# Mutations in a minibinder against MraZ

The target is the bacterial transcriptional regulator MraZ.

Target sequence: MNFGELWGKMAPNGREISPIEVRLGFMGRYEVSVDQAGRVAIPTKFREILLQTYGEEGSHVVLAPIGPRIKVFPVPVWMERVESELMRLSRMNPLADQVFHLFYNKSVAQQLDSQSRVRIPSEMIEELGLGRKVFVTGQKDYMEIWPPEKWREAEEKFTANYEKTLAELFGGRPKQADA

Starting binder sequence: DAQLRFLRALYRAVRDLRDEHADDFTDEDRAFLIDRALFSFDLFADDYETLDEDEREEFEAAAAGVLASRYADHKS

Here is the predicted structure of the unmutated complex.
């Protein structure tokens, strides 16, 4: 046991993994190659988070193609966040139930291989126009796979719409106060 | 455009919950609900776009109901 490993586990928090590391989750944007079989390697930091947070269950993910990208949910996150949202929505009315079924029809479960790669079905690659390079991005408790050009377009559009809409409805109230 | 309409409907639902519960609505509550609204938008905006006007009104009401349900659970 080296000193850095012991120190990290025995730091002032007294925990095996830092509470801050767990709370931060998947963050950042990584450019990753898509191999000839359609596999994408999960960034090393994201694999470490999967293992530390979910153990063996972290090797199972759901790929959901949504708009120009694929959302990649650890199965525990899918069950807790996505399935619960779909179930609540489905109970509100029959129209929402149709969306529920279409969403499930588009999604597919996958298992990471021993090299922490996820295989994107060829149909998704074709529908989304994925090339040989993708962005793998972190969204705290799930990941996304994007065509790079689509990611850049979406980032510009989302930032403008989010800030404008929030200002219109909340009168420009600051998201956080100065102290 | 239709996706922006959906986002506005979700944010309006959050604002309405704030106004309805003004006595104990916190910045944490707002952040929680905005996070849920953005997650719902990310999941459904493309499917919402395929809906006609009457269907969009119904879907917006359902989504607002989900946010209210989430808020009630959050506060309990």
């Amino acid at each position: 046991m080296n000193f850095g490993e012991l120190w990290g586990k025995m730091a002032p928090n007294g925990r095996e993994i830092s509470p801050i590391e767990v709370r931060l989750g998947f963050m950042g944007r990584y450019e990753v190659s898509v191999d000839q079989a359609g596999r994408v390697a999960i960034p090393t930091k994201f694999r470490e988070i999967l293992l530390q947070t979910y153990g063996e269950e972290g090797s199972h993910v759901v790929l959901a193609p949504i708009g120009p990208r694929i959302k990649v949910f650890p199965v525990p996150v899918w069950m807790e966040r996505v399935e619960s949202e779909l179930m609540r929505l489905s109970r509100m009315n029959p129209l929402a139930d149709q969306v529920f079924h279409l969403f499930y029809n588009k999604s597919v479960a996958q298992q990471l291989d021993s090299q922490s790669r996820v295989r994107i079905p060829s149909e998704m690659i074709e529908e989304l126009g994925l090339g040989r390079k993708v962005f793998v991005t972190g969204q705290k408790d799930y990941m996304e796979i994007w065509p790079p050009e689509k990611w850049r377009e979406a980032e510009e559009k989302f930032t403008a719409n989010y800030e404008k809409t929030l200002a219109e409805l909340f009168g420009g109230r600051p998201k956080q106060a100065d102290a | 455009d239709a996706q922006l309409r959906f986002l506005r409907a979700l944010y309006r639902a959050v604002r309405d919950l704030r106004d309805e519960h003004a006595d104990d609505f916190t910045d944490e509550d707002r952040a929680f609900l905005i996070d849920r609204a953005l997650f719902s938008f990310d999941l459904f905006a493309d499917d919402y776009e395929t809906l006609d006007e009457d269907e969009r009104e119904e879907f917006e009401a359902a989504a607002a109901g989900v946010l209210a349900s989430r808020y009630a659970d959050h506060k309990s």

All structures and binding effects described here are computed predictions, and none has been measured.

## L38D

Predicted binding is essentially unchanged by L38D, so the starting design remains the parent, the best design so far. L38, in the binder's second helix, rests against target Y162, whereas aspartate only grazes that ring. This hydrophobic contact appears to contribute little.

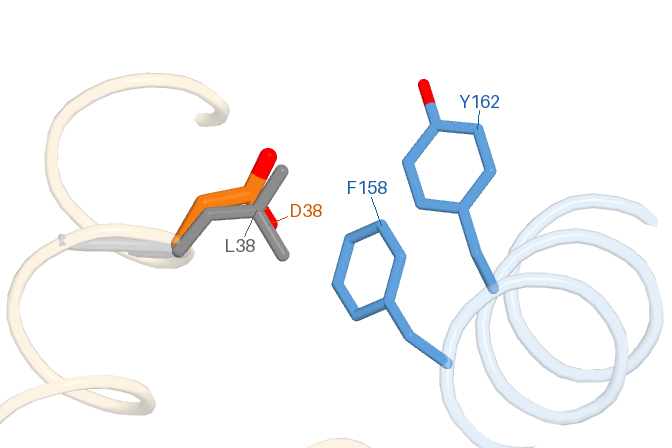
L38D beside target F158 and Y162, with the old side chain in gray, the new one in orange and target residues in blue. Each close-up shows one of several predicted models, with close polar atoms joined by dashes; the discussion ignores those that don't recur across predictions.

## D27T/R36Q/F39H/D42E

With D27T/R36Q/F39H/D42E, predicted binding is much weaker. In the parent's second helix, D27 makes no lasting contact and R36 lies near the like-charged target R81. F39 nestles among target F73, R81, V82 and Y142, while D42 forms salt bridges with R69 and K71. The variant has no reliable bound structure. A polar histidine may suit the F39 pocket poorly, but the four effects cannot be separated.

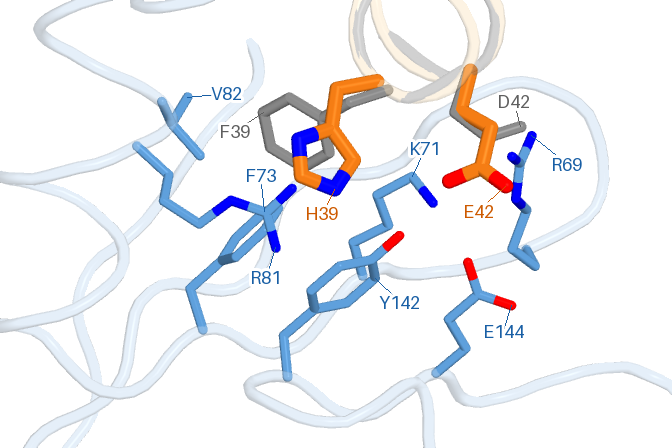
F39H and D42E overlaid on the parent's pose, near target R69, K71, F73, R81, V82 and Y142.

## R30F

R30F is expected to hurt. The binder's R30, in the second helix, lies against target F170. Although phenylalanine might seem a natural partner for that ring, the variant cannot be placed with confidence, and the contacts do not explain the loss.

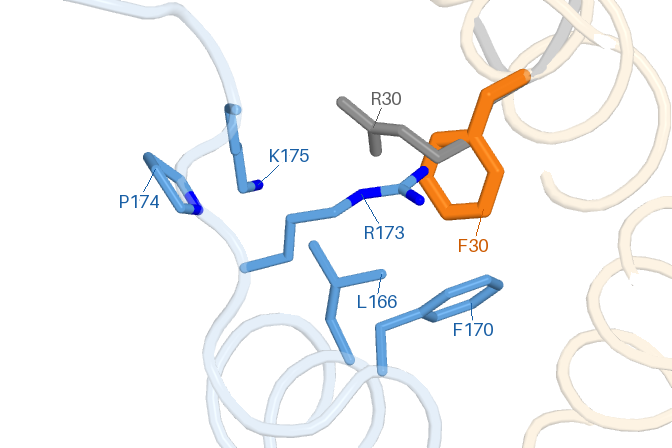
R30F overlaid on the parent's pose, near target L166, F170 and R173.

## F59D

The modelled interface deteriorates sharply with F59D. From the third helix, F59 covers target L89 and A96, and no dependable pose remains once it is replaced. Aspartate probably both removes hydrophobic packing and puts a charge where it is costly to bury.

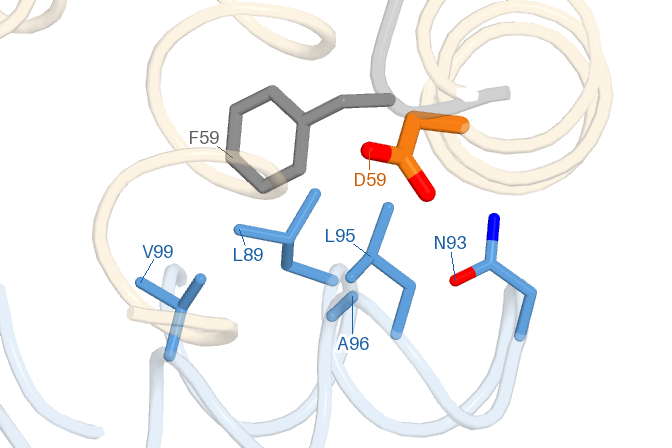
F59D overlaid on the parent's pose, near target L89, L95, A96 and V99.

## D42V

D42V makes predicted binding far weaker, leaving the binding mode uncertain. The binder's D42 pairs with R69 and K71 on a target strand, despite the nearby acidic E144. Valine cannot form these salt bridges, and its branched side chain may also fit badly at this polar spot on the helix.

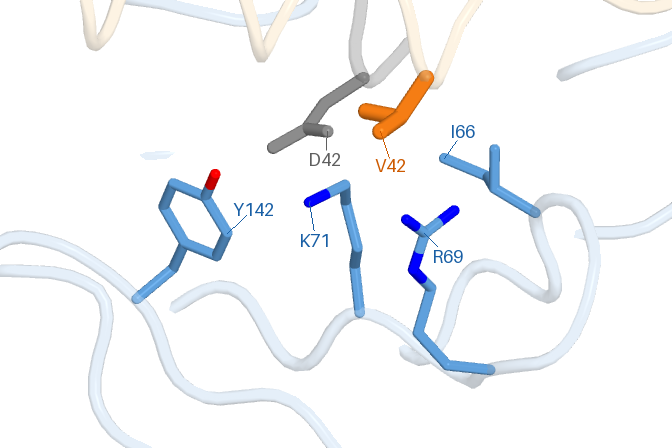
D42V with target I66, R69, K71 and Y142.

## R15E/L38S/F39M/F59A

The combination R15E/L38S/F39M/F59A is expected to hurt badly. It alters the binder's R15, which lies on target L169 and F170 from the first helix, along with L38 at Y162, F39 in its pocket and F59 at L89. No convincing complex emerges. Since L38 tolerates aspartate, the loss of both aromatic rings is a likelier cause than L38S, although R15E may contribute.

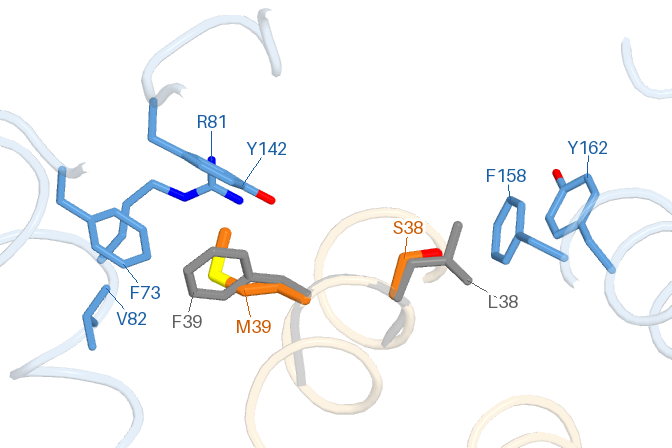
L38S and F39M overlaid on the parent's pose, near target F73, R81, V82, Y142 and Y162.

## R70W

Predicted binding weakens greatly with R70W. R70, in the binder's third helix, hydrogen bonds to target S84, forms a salt bridge with E85 and lies against the like-charged R88. The tryptophan variant has no trustworthy pose. Its bulky double ring may be unable to fit here while satisfying those polar partners.

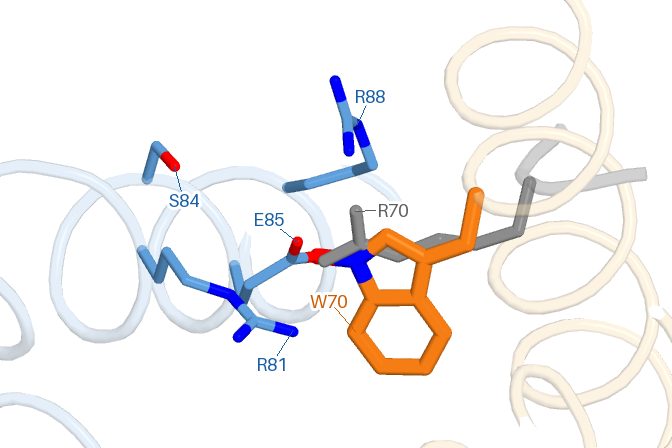
R70W with target R81, S84, E85 and R88.

## V14A/R30H/S40E/E58P

Under V14A/R30H/S40E/E58P, the modelled interface deteriorates severely and the pose becomes uncertain. Binder V14 and R30 both contact target F170 in the parent, while S40 brushes E85 and E58 skirts N93 and L95. Alanine offers less packing, E40 could repel target E85, and proline could disrupt the third helix. Any of these might be responsible.

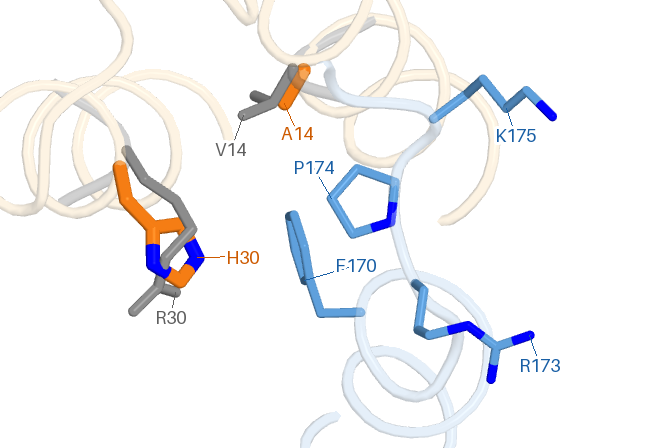
V14A and R30H with target F170, R173, P174 and K175.

## L51G

L51G is expected to hurt. L51 sits in the loop between the binder's second and third helices, where it meets target L95. The glycine variant gives no well-defined complex, plausibly because it loses this leucine pairing and loosens the loop.

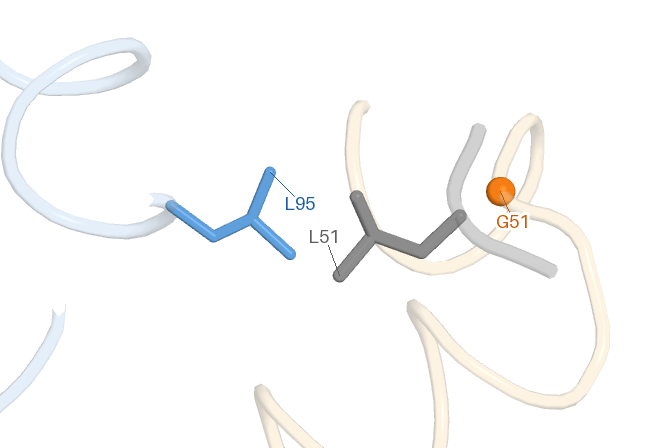
L51G with target L95.

## V66L

Predicted binding is weaker with V66L. The third-helix valine fits among target R88, L89 and M92, whereas the leucine variant is not reliably docked. Both residues are hydrophobic, which suggests that size and shape matter here.

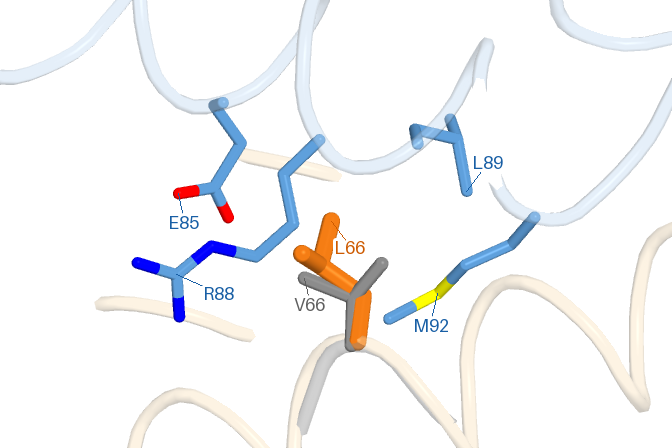
V66L with target E85, R88, L89 and M92.

## R70Y

The modelled interface improves greatly with R70Y, and this variant becomes the parent. Tyrosine retains arginine's hydrogen bond to target S84, replaces the E85 salt bridge with hydrogen bonding that includes the E85 backbone, and lies against E85 and R88. It also removes a positive charge beside R88. Tryptophan removes that charge too, so the gain probably depends on tyrosine's slimmer ring and its hydroxyl.

Elsewhere, binder L43 gains contact with target F73, while Y11 loses T165 and L166, and V14 loses F170. Those first-helix contacts therefore seem dispensable.

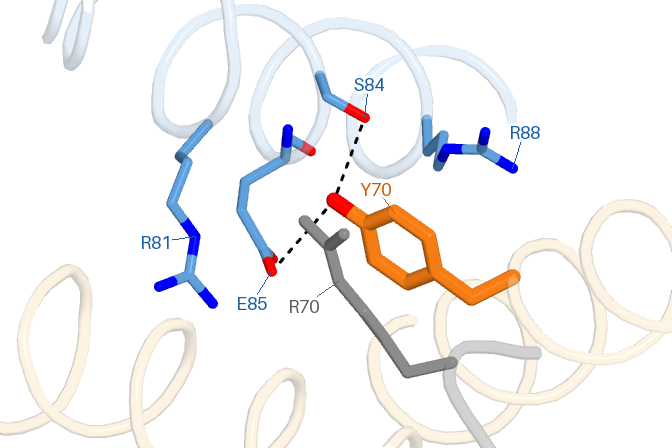
R70Y with target R81, S84, E85 and R88.

## D47L

D47L is expected to help and is carried forward. In the starting design, this second-helix aspartate contacts target V99 and K106, but in the current parent it has no persistent partner. Leucine settles against V99, so the benefit probably comes from presenting a nonpolar side chain to a hydrophobic surface.

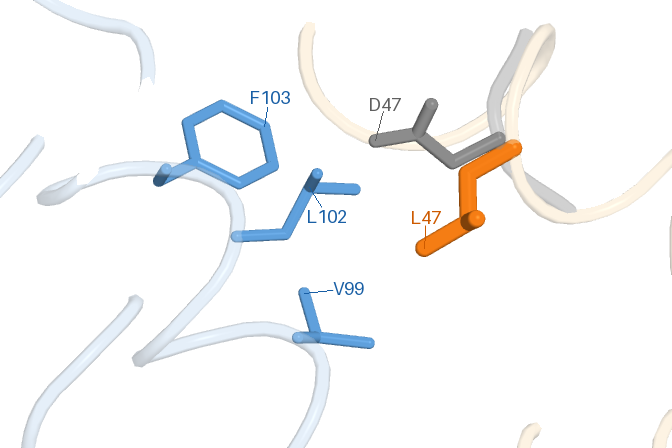
D47L with target V99, L102 and F103.

## Y11F

Y11F weakens predicted binding and is not retained. In the parent, first-helix Y11 has no stable target contact, whereas phenylalanine reaches target F170. The contacts do not account for this result, which shows that an added contact need not improve a design.

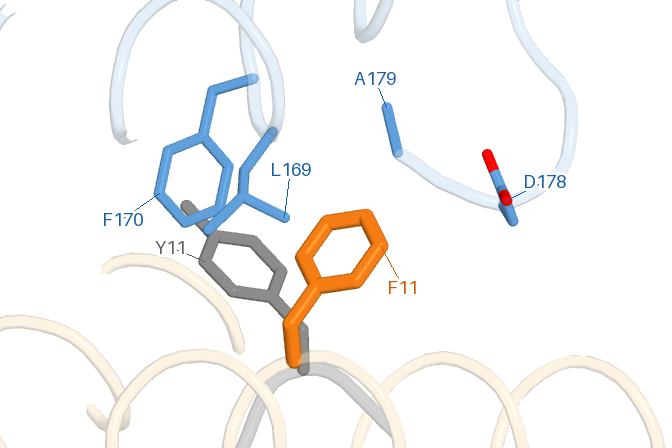
Y11F with target L169, F170, D178 and A179.

## E58R

The modelled interface is about as good with E58R as without it, and the parent stays. Third-helix E58 now lies on target N93 and L95 and makes a backbone hydrogen bond to N93. Arginine gives these up and only skims P94, while binder F39 gains contact with target V77. Either the changes offset each other or position 58 matters little.

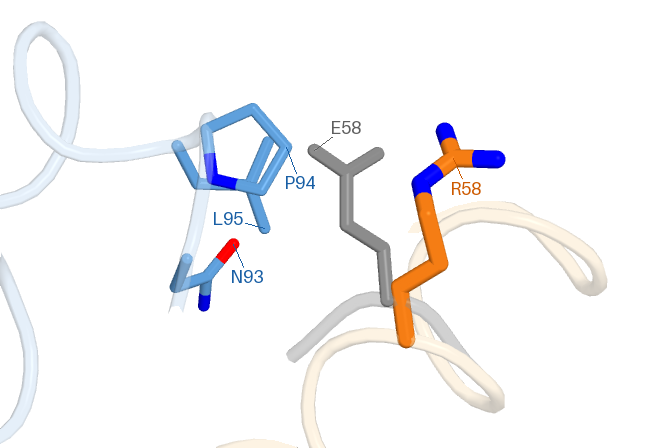
E58R with target N93, P94 and L95.

## R30Y/S40A/D42G/S69E

Predicted binding is stronger with R30Y/S40A/D42G/S69E, and all four mutations enter the parent. In the third helix, S69 hydrogen bonds to target R88, whereas E69 forms salt bridges with R88 and R91 and rests on M92. In the second helix, neither residue at position 30 holds a target contact, and A40, like S40, hardly reaches E85. D42, by now hydrogen bonded to target Y142, gives way to a glycine whose backbone bonds to K71. Binder D35 also gains a salt bridge with target K140, although it approaches the acidic D141, and F39 gains V77.

The charge pairing of E69 is an attractive explanation, but no variant isolates it. The tolerance of glycine suggests that the earlier D42V result reflects valine's shape, or that the aspartate matters less in this parent.

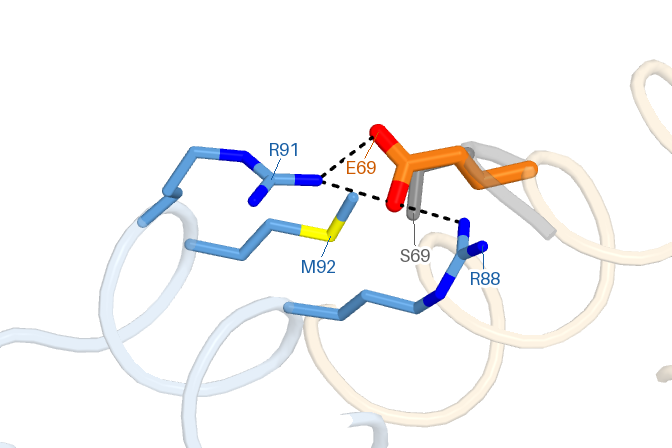
S69E with target R88, R91 and M92.

## F39E

F39E is expected to hurt severely. The binder's F39 is now surrounded by target V77, R81, V82, E85 and Y142, and the glutamate variant has no credible pose. Although R81 could offer a salt bridge, the lost ring packing and the proximity of E85 probably outweigh it.

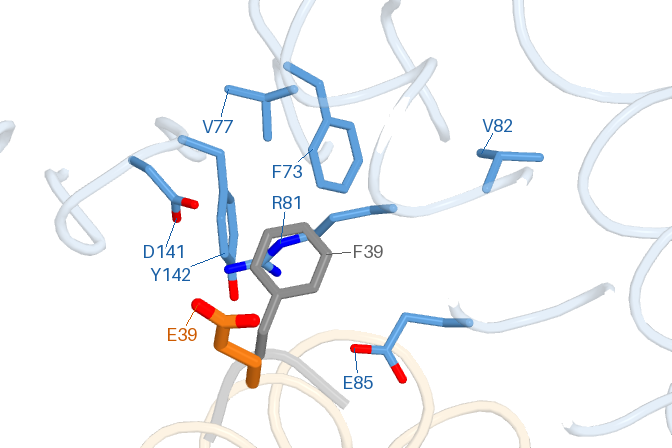
F39E with target F73, V77, R81, V82, E85 and Y142.

## D1N/L4I/F39I/A62I

The modelled interface deteriorates markedly with D1N/L4I/F39I/A62I, and the binder's placement becomes unreliable. In the parent, terminal D1 hydrogen bonds to target N161, first-helix L4 lies on N161 and T165, and third-helix A62 fits against M92 and N93. Isoleucine may fill the F39 pocket poorly or crowd position 62, but no single mutation can be blamed.

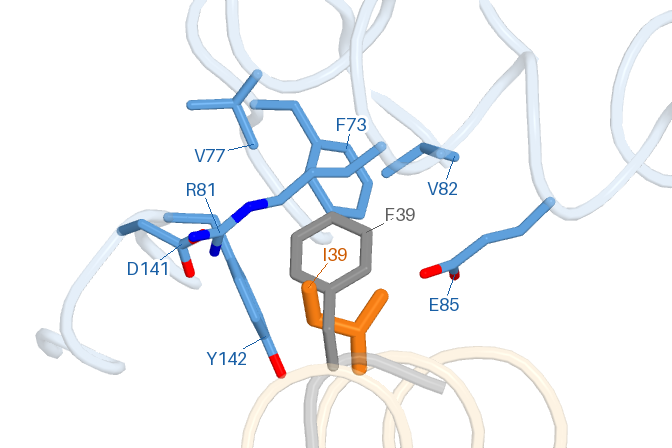
F39I with target F73, V77, R81, V82, E85 and Y142.

## What MraZ asks of a binder

The best design overall carries R30Y/S40A/D42G/D47L/S69E/R70Y. Its interface is modelled with confidence, and its predicted binding is much stronger than that of the starting design.

Final binder sequence: DAQLRFLRALYRAVRDLRDEHADDFTDEDYAFLIDRALFAFGLFADLYETLDEDEREEFEAAAAGVLAEYYADHKS

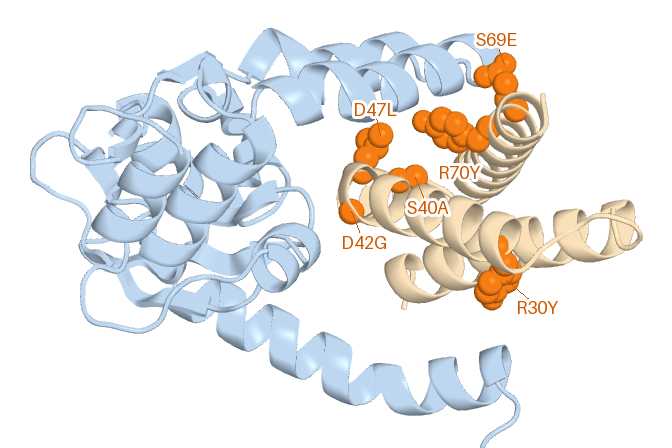
The final complex, with MraZ in pale blue, the binder in pale orange and side chains that differ from the start as orange spheres.

The predictions favor a hydrophobic center built from the binder's second and third helices. F39 fills the pocket between target V77, R81, V82 and Y142, and every variant replacing it fares much worse, although only F39E is tested alone. L43 and F44, never varied, extend this surface to target F73, L86, L89 and F103. Phenylalanine at 59 covers L89, the compact V66 fits beside M92, and L51 holds L95. Leucine is preferred to aspartate at 47, though its V99 contact is not evident in the final model.

Along the target's S84 to R91 stretch, the predictions favor tyrosine at binder position 70, combining packing with hydrogen bonds. Acidic residues complement the surrounding positive charges: binder E69 and D73 meet target R88, E69 also meets R91, D35 meets R81 and K140, D46 meets R69, and E49 meets K157. These pairings are not tested individually.

The predictions argue against acidic residues at 39 or 59, tryptophan at 70, leucine at 66 and glycine at 51. Valine at 42, and phenylalanine at 11 or 30, are also disfavored in the parents where they are tried. Positions 38 and 58 appear more forgiving, each accepting a substantial change in chemistry with little predicted effect.